# A nanobody against the RRM domain of TOFU-6

The target is the RNA recognition motif (RRM) domain of the embryonic developmental protein TOFU-6 from Caenorhabditis elegans, and the binder is a 118-residue nanobody. All structures and binding effects here are computed, not measured, and may be mistaken.

Target sequence: AGFHIRNIPKAWNDWNLFHVFQNFGKVSYCRVVGQSNDGQVQLGFVNMMSVADADEVRKNLNDGNLIGENFTLKVTDHKN

Starting design: EVQLVESGGGLVQAGGSLRLSCAASGSNFETRHQRWYRQAPGKQRELVASIFRSGLTLYVDSVKGRFTISRDNAENTLYLQMNSLKPEDTAVYYCWDYDLARPNKSYWGQGTQVTVSS

The two are predicted to dock like this:
Amino acid sequence: AGFHIRNIPKAWNDWNLFHVFQNFGKVSYCRVVGQSNDGQVQLGFVNMMSVADADEVRKNLNDGNLIGENFTLKVTDHKN
Amino acid sequence: EVQLVESGGGLVQAGGSLRLSCAASGSNFETRHQRWYRQAPGKQRELVASIFRSGLTLYVDSVKGRFTISRDNAENTLYLQMNSLKPEDTAVYYCWDYDLARPNKSYWGQGTQVTVSS
Repeated sequence: AGFHIRNIPKAWNDWNLFHVFQNFGKVSYCRVVGQSNDGQVQLGFVNMMSVADADEVRKNLNDGNLIGENFTLKVTDHKN
Repeated sequence: EVQLVESGGGLVQAGGSLRLSCAASGSNFETRHQRWYRQAPGKQRELVASIFRSGLTLYVDSVKGRFTISRDNAENTLYLQMNSLKPEDTAVYYCWDYDLARPNKSYWGQGTQVTVSS
């Protein structure tokens, strides 16, 4: 089960994204893959190891978002 | 057995600030997943902010940028700094503590009243 991640801070790399999602369970894949058209934010993908791990992510979303002190990640289900 | 005691609530004018504390007793305060919740009159208790074992903090949209959750593990104390308070923030605030070492074992405080007047 995977997620498409938007609104990733410009300074983040794969490790920053991994560190966030590791709080919900085991991460099997995590990659920052590109920038938005205006270059202000980044895009990425995260796959959790199991369905249970992915469900833990969903339980922590607030209207599709993970809202931290210095970030807001927009998280949607990633379809093949 | 763990007891949680909130303090720091009170009456404050809109735009003001309060700092809530939640003191834990009777347990080791090391590897905890902790939260603040609130309940306004006639409404269901709702999550406000979370702090994970790793130190990651998460918020609901309505408090982002105004509230900060933090903790002091040496003092066994969880905090909620509330700035730019609005009348809509009026509620009883509860701390919640989940013991990661004992699944399904969570604890609630008794609550502290926050009232924000216009």

Residues are numbered sequentially along each chain, without an antibody numbering scheme. The starting design sits on the target mainly through CDR2. Binder F52, L56 and L58 cover a patch formed by target V20, N23, F24, L66 and F71, while binder S54 hydrogen-bonds to target N23. Binder Y59 makes a backbone-to-backbone hydrogen bond with target I67 and rests against the G68–E69 loop. From the framework, V60 and D61 meet target N62, and K64 reaches target I67 and T72.

Each candidate is made from, and compared with, the best design so far, called the working design. Mutations always refer to the binder.

## CDR2 and the patch around target F24

Candidate 1 combines F52S, L58W and Y59H, and computed binding goes down sharply. The model cannot place this binder reliably, so its new contacts are unknown. Serine removes the ring that lay on target N23 and F24, tryptophan may crowd the site of binder L58, and histidine changes the ring beside target G68 and E69. Their effects cannot be separated.

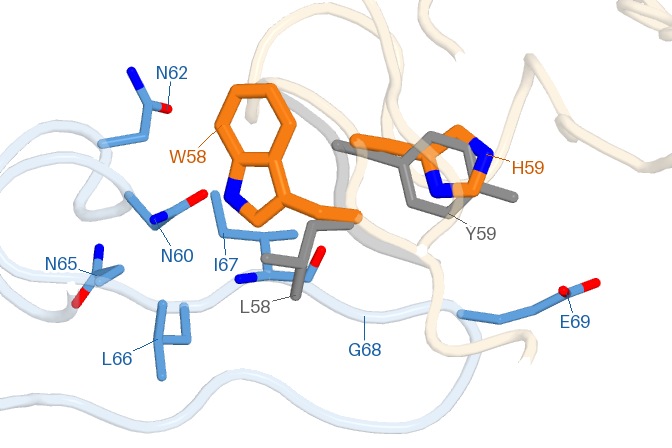
L58W and Y59H, laid onto the earlier pose near target N60, L66, I67 and E69, with old side chains gray, new ones orange and target residues blue. Only one of the repeated predictions is pictured each time, with dashes for its possible hydrogen bonds; the text goes by what most predictions agree on, which may be fewer bonds.

Candidate 2, with L56F, L58R and Y59D, is far less likely to bind, by the model. Again no dependable pose emerges. Both leucines had touched nonpolar target side chains, including F71, which may accommodate extra bulk or charge poorly. Aspartate at binder position 59 would also bring a negative charge near target E69.

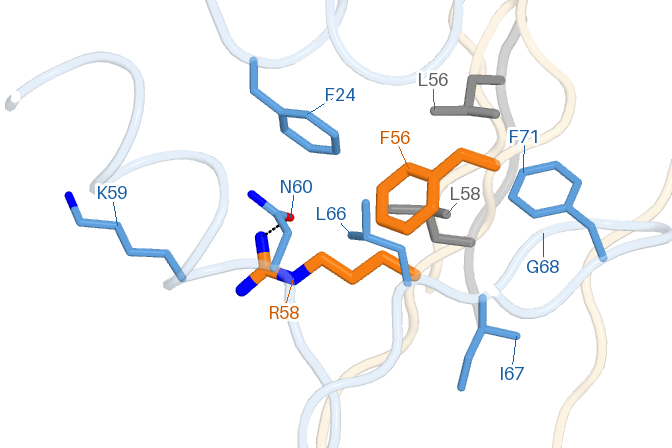
L58R and L56F with target F24, N60, L66 and F71.

With F52Y, S54K and L56I, candidate 3 lowers computed binding. Binder Y52 adds hydrogen bonds to target E56 and N60, I56 keeps the leucine's partners, and binder R35 gains a salt bridge to target E56. However, binder K54 touches target Q22 without the serine's bond to N23, and contacts with target G68 and N62 disappear. New polar contacts evidently do not guarantee a better prediction.

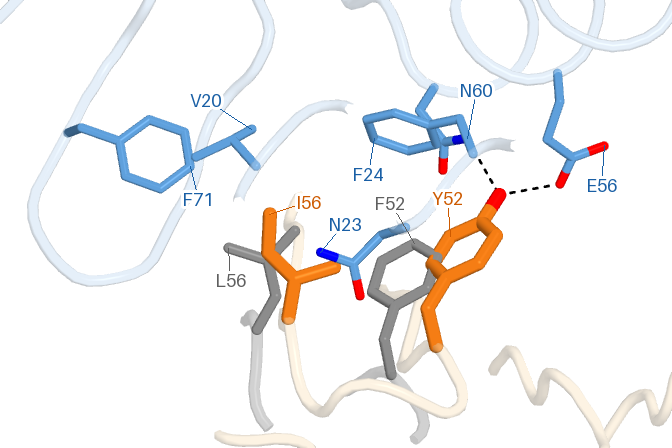
F52Y and L56I among target V20, N23, F24, E56, N60 and F71.

Candidate 4 carries only S54F, and computed binding goes up. Where serine offered a hydrogen bond, phenylalanine lies against target Q22 and N23 and bonds to N23 through the backbone. Binder F52 also picks up target N60, and binder L56 picks up target F24. The larger side chain probably helps by covering more of the helix surface. This becomes the working design.

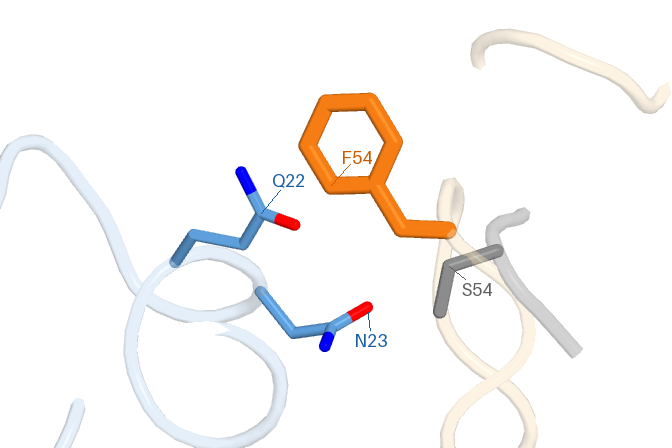
S54F beside target Q22 and N23.

## The polar rim: target Q22, E56 and E69

Candidate 5 introduces T57K in CDR2 with Y98R and A101Y in CDR3, and the model makes it more likely to bind. Binder T57 only grazed the target loop, whereas K57 forms a salt bridge with target E69. Binder R98 pairs with target E56, where tyrosine had no lasting contact. Position 101 makes no consistent contact in either form. Charge complementarity is a plausible explanation, though no mutation is isolated. All three are carried forward.

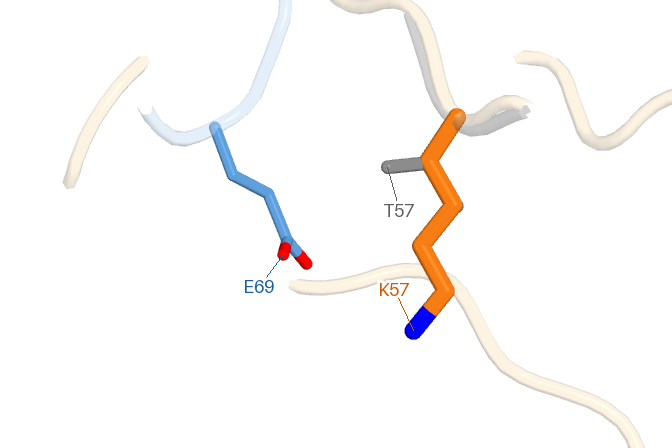
T57K next to target E69.

For candidate 6, F54Q, L58Q and S106E bring a large fall in computed binding. Binder Q54 still meets target Q22 and N23 and adds H19. Binder Q58 hydrogen-bonds to the backbone of target I67, giving up the leucine's packing on F24 and L66, while position 106 remains uninvolved. The salt bridge to target E69 and the backbone bond from binder Y59 to target I67 are lost, suggesting that the new polar bonds poorly replace the earlier arrangement.

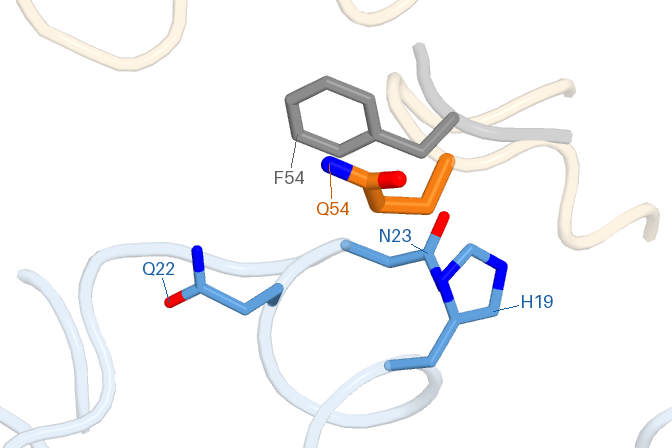
F54Q with target H19, Q22 and N23.

Candidate 7 makes R35Y, F52L and K57H and is less likely to bind, by the model. Position 35, in CDR1, only brushes target N60 before and after. Binder L52 retains target N23 and F24 but no longer reaches N60, and H57 trades the salt bridge with target E69 for a hydrogen bond and packing. Reduced coverage and weaker charge pairing may outweigh the hydrogen bonds gained by binder H33 and R53.

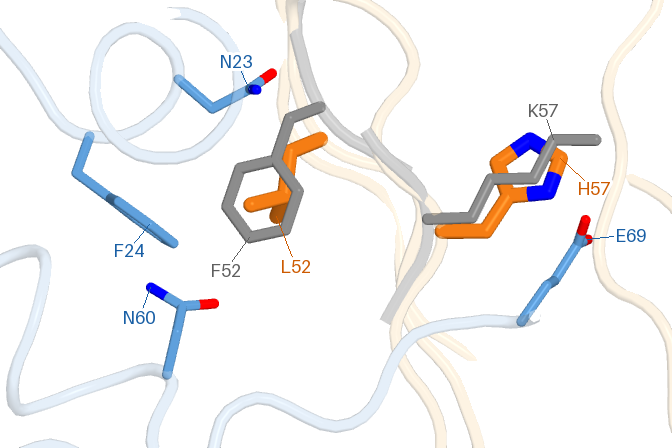
F52L and K57H near target N23, F24, N60 and E69.

In candidate 8, H33N, F54Y, K57R and R98N leave computed binding about level, and none is kept. Binder Y54 reproduces the phenylalanine's contacts, R57 preserves the salt bridge to target E69, and position 33 stays marginal. Binder N98 loses the salt bridge to target E56, so that pairing appears dispensable, at least in this combination.

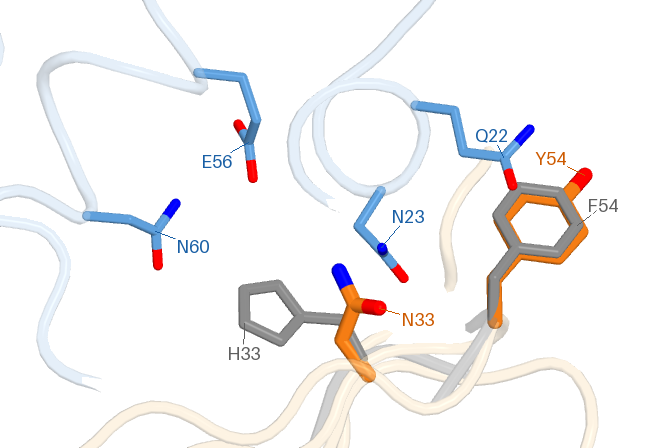
F54Y and H33N with target Q22, N23, E56 and N60.

## The target loop at I67–E69 and the neighbouring patch

Computed binding drops steeply for candidate 9, which combines H33F, L56V, Y59K and R98Y. Its pose is too uncertain to interpret. Valine shortens a side chain that touched target V20, N23, F24 and F71, and lysine replaces the ring on target G68 and E69. Either could matter, as could the changes at positions 33 and 98.

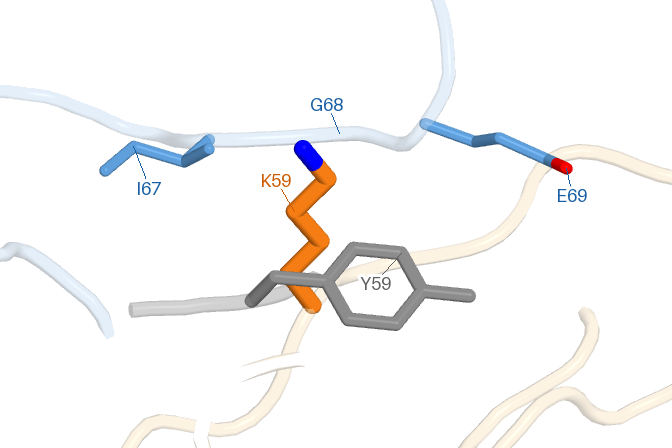
Y59K beside target I67, G68 and E69.

Candidate 10 brings together F52Y, K57I, L58Q and K105G, and is much less likely to bind in the model, which finds no convincing placement. Isoleucine cannot form a salt bridge with target E69, and glutamine puts a polar group where leucine met target F24 and L66. Position 52 gains a hydroxyl at the interface, while binder K105 had no regular partner to lose.

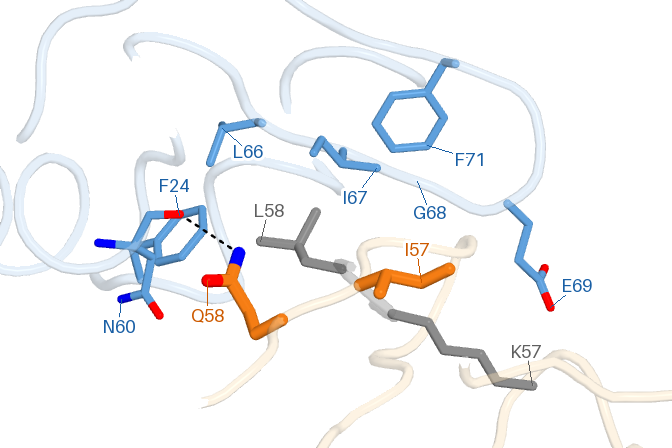
L58Q and K57I near target F24, L66, I67 and E69.

Candidate 11 pairs the CDR1 mutations F29L, R32N and H33L with Y59F, and computed binding rises. Positions 29 and 32 have no persistent target contact, and L33 only skims target E56. Binder F59 keeps the backbone bond to target I67 and the packing on G68 and E69, but loses the hydrogen bond that Y59 had come to make with E69. Binder K57 now also packs against that glutamate, while binder L56 loses target F71. These modest shifts do not clearly explain the gain. All four mutations enter the working design.

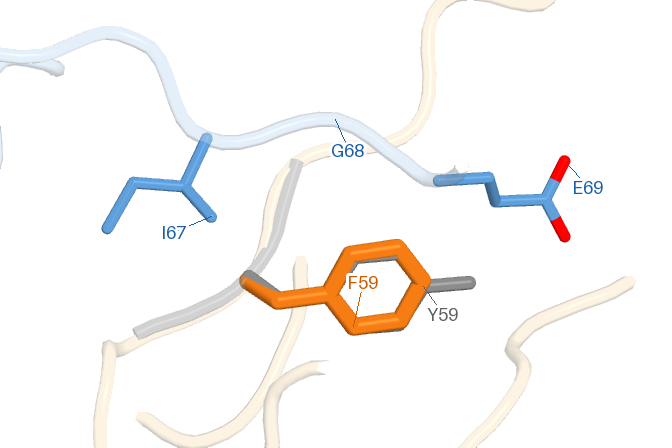
Y59F against target I67, G68 and E69.

The single mutation L58T in candidate 12 sends computed binding down. Threonine still touches target L66 but no longer reaches F24. Binder L56 regains target F71, and binder K57 loses its packing on target E69. This isolated change suggests that leucine's length and nonpolar surface help it span target F24 and L66.

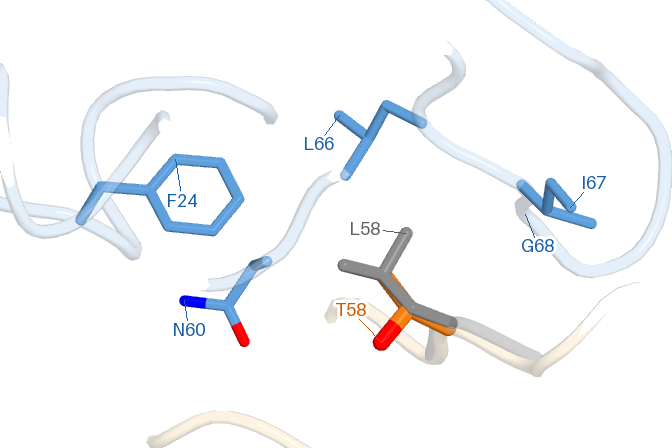
L58T with target F24, N60, L66 and I67.

Candidate 13 contains F54G, K57I, L58Q and F59Y, and its computed binding is far lower. The binder shifts on the target. Its G54 has only glancing contacts, I57 takes over the backbone bond to target I67, and Y59 disengages. Binder Q58 hydrogen-bonds to target N60, and both it and binder F52 leave target F24. The original side chains may together hold CDR2 in register.

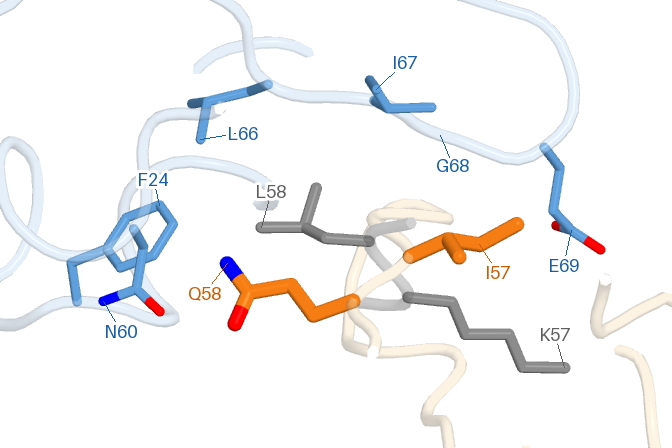
K57I and L58Q near target F24, N60, I67 and E69.

## CDR2 along the target helix at V20–F24

By the model, F52Y, R53K, L56V and L58R make candidate 14 far less likely to bind. No trustworthy pose is available. Binder R53 had hardly met target N23, but the other replaced residues all lay on target F24. Adding a hydroxyl, shortening a side chain and introducing a charge there at once probably disrupts the packing.

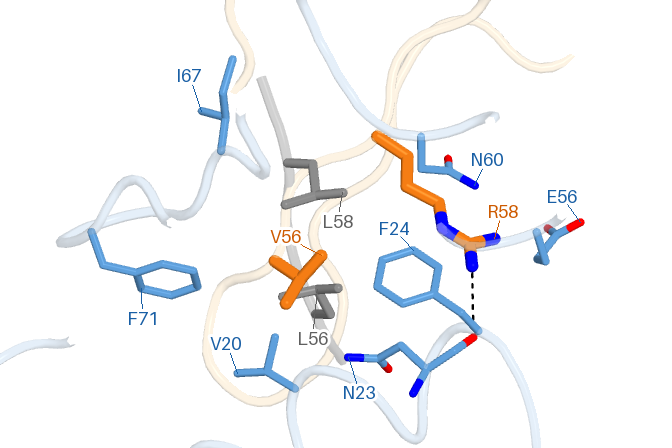
L56V and L58R with target V20, N23, F24 and F71.

Candidate 15, carrying L33H, L58E and R98Y, also shows a large decline in computed binding, without a settled pose. Position 33 was marginal, and tyrosine at 98 cannot keep the salt bridge to target E56. Glutamate at 58 would face nonpolar target F24 and L66, where burying a charge is likely to be costly.

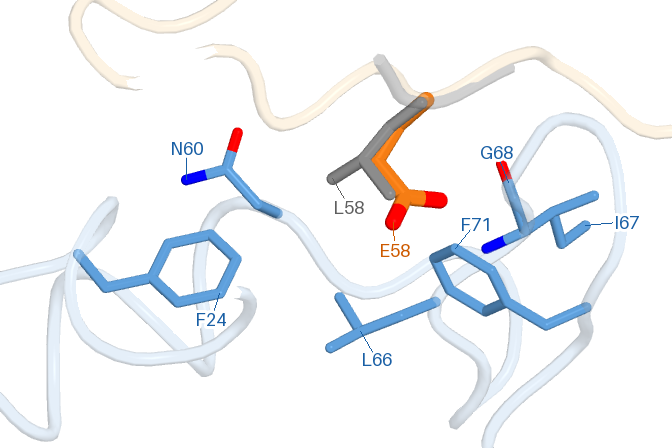
L58E, laid onto the earlier pose near target F24, L66 and F71.

Candidate 16 changes only F54L, and computed binding is essentially unchanged. Leucine packs against target Q22 and N23, although the backbone hydrogen bond to N23 is no longer seen. A sizeable nonpolar side chain seems sufficient here, with or without a ring. The working design keeps F54.

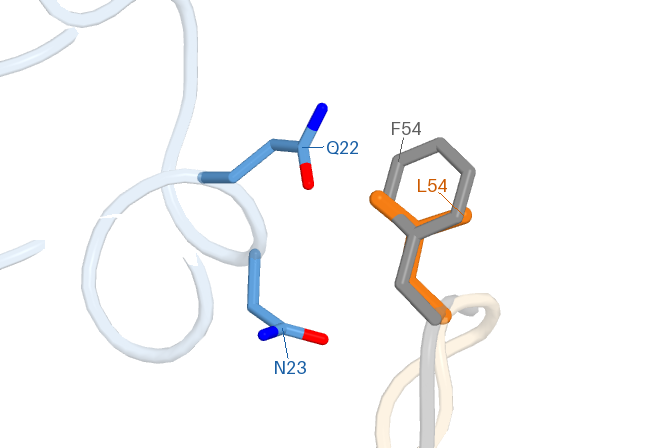
F54L beside target Q22 and N23.

## What the target favors

The best design overall is candidate 11, carrying F29L, R32N, H33L, S54F, T57K, Y59F, Y98R and A101Y. Its computed binding is far above that of the starting design, and its interface is modelled with confidence.

Final design: EVQLVESGGGLVQAGGSLRLSCAASGSNLETNLQRWYRQAPGKQRELVASIFRFGLKLFVDSVKGRFTISRDNAENTLYLQMNSLKPEDTAVYYCWDRDLYRPNKSYWGQGTQVTVSS

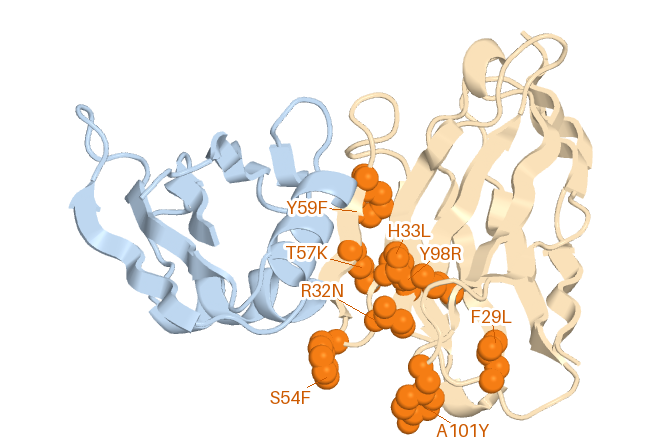
The whole final complex, with the target pale blue, the binder pale orange and side chains that differ from the start as orange spheres.

The predictions favor a nonpolar CDR2 surface centred on target F24, formed by binder F52, L56 and L58. Leucine at 58 has direct support, whereas positions 52 and 56 were only changed alongside others. Position 54 favors a substantial side chain against target Q22 and N23: phenylalanine and leucine fare alike, and tyrosine appears tolerated. Phenylalanine or tyrosine at 59 suits the target loop, with the backbone bonded to target I67.

At the rim, the predictions favor lysine or arginine at binder position 57 opposite target E69, while the pairing of binder R98 with target E56 seems optional. Binder R35, D61 and K64 complete the interface at target N60, N62 and I67, respectively. The model argues against polar or charged residues at 58, charged residues at 59, and trading the packing around target F24 for additional hydrogen bonds.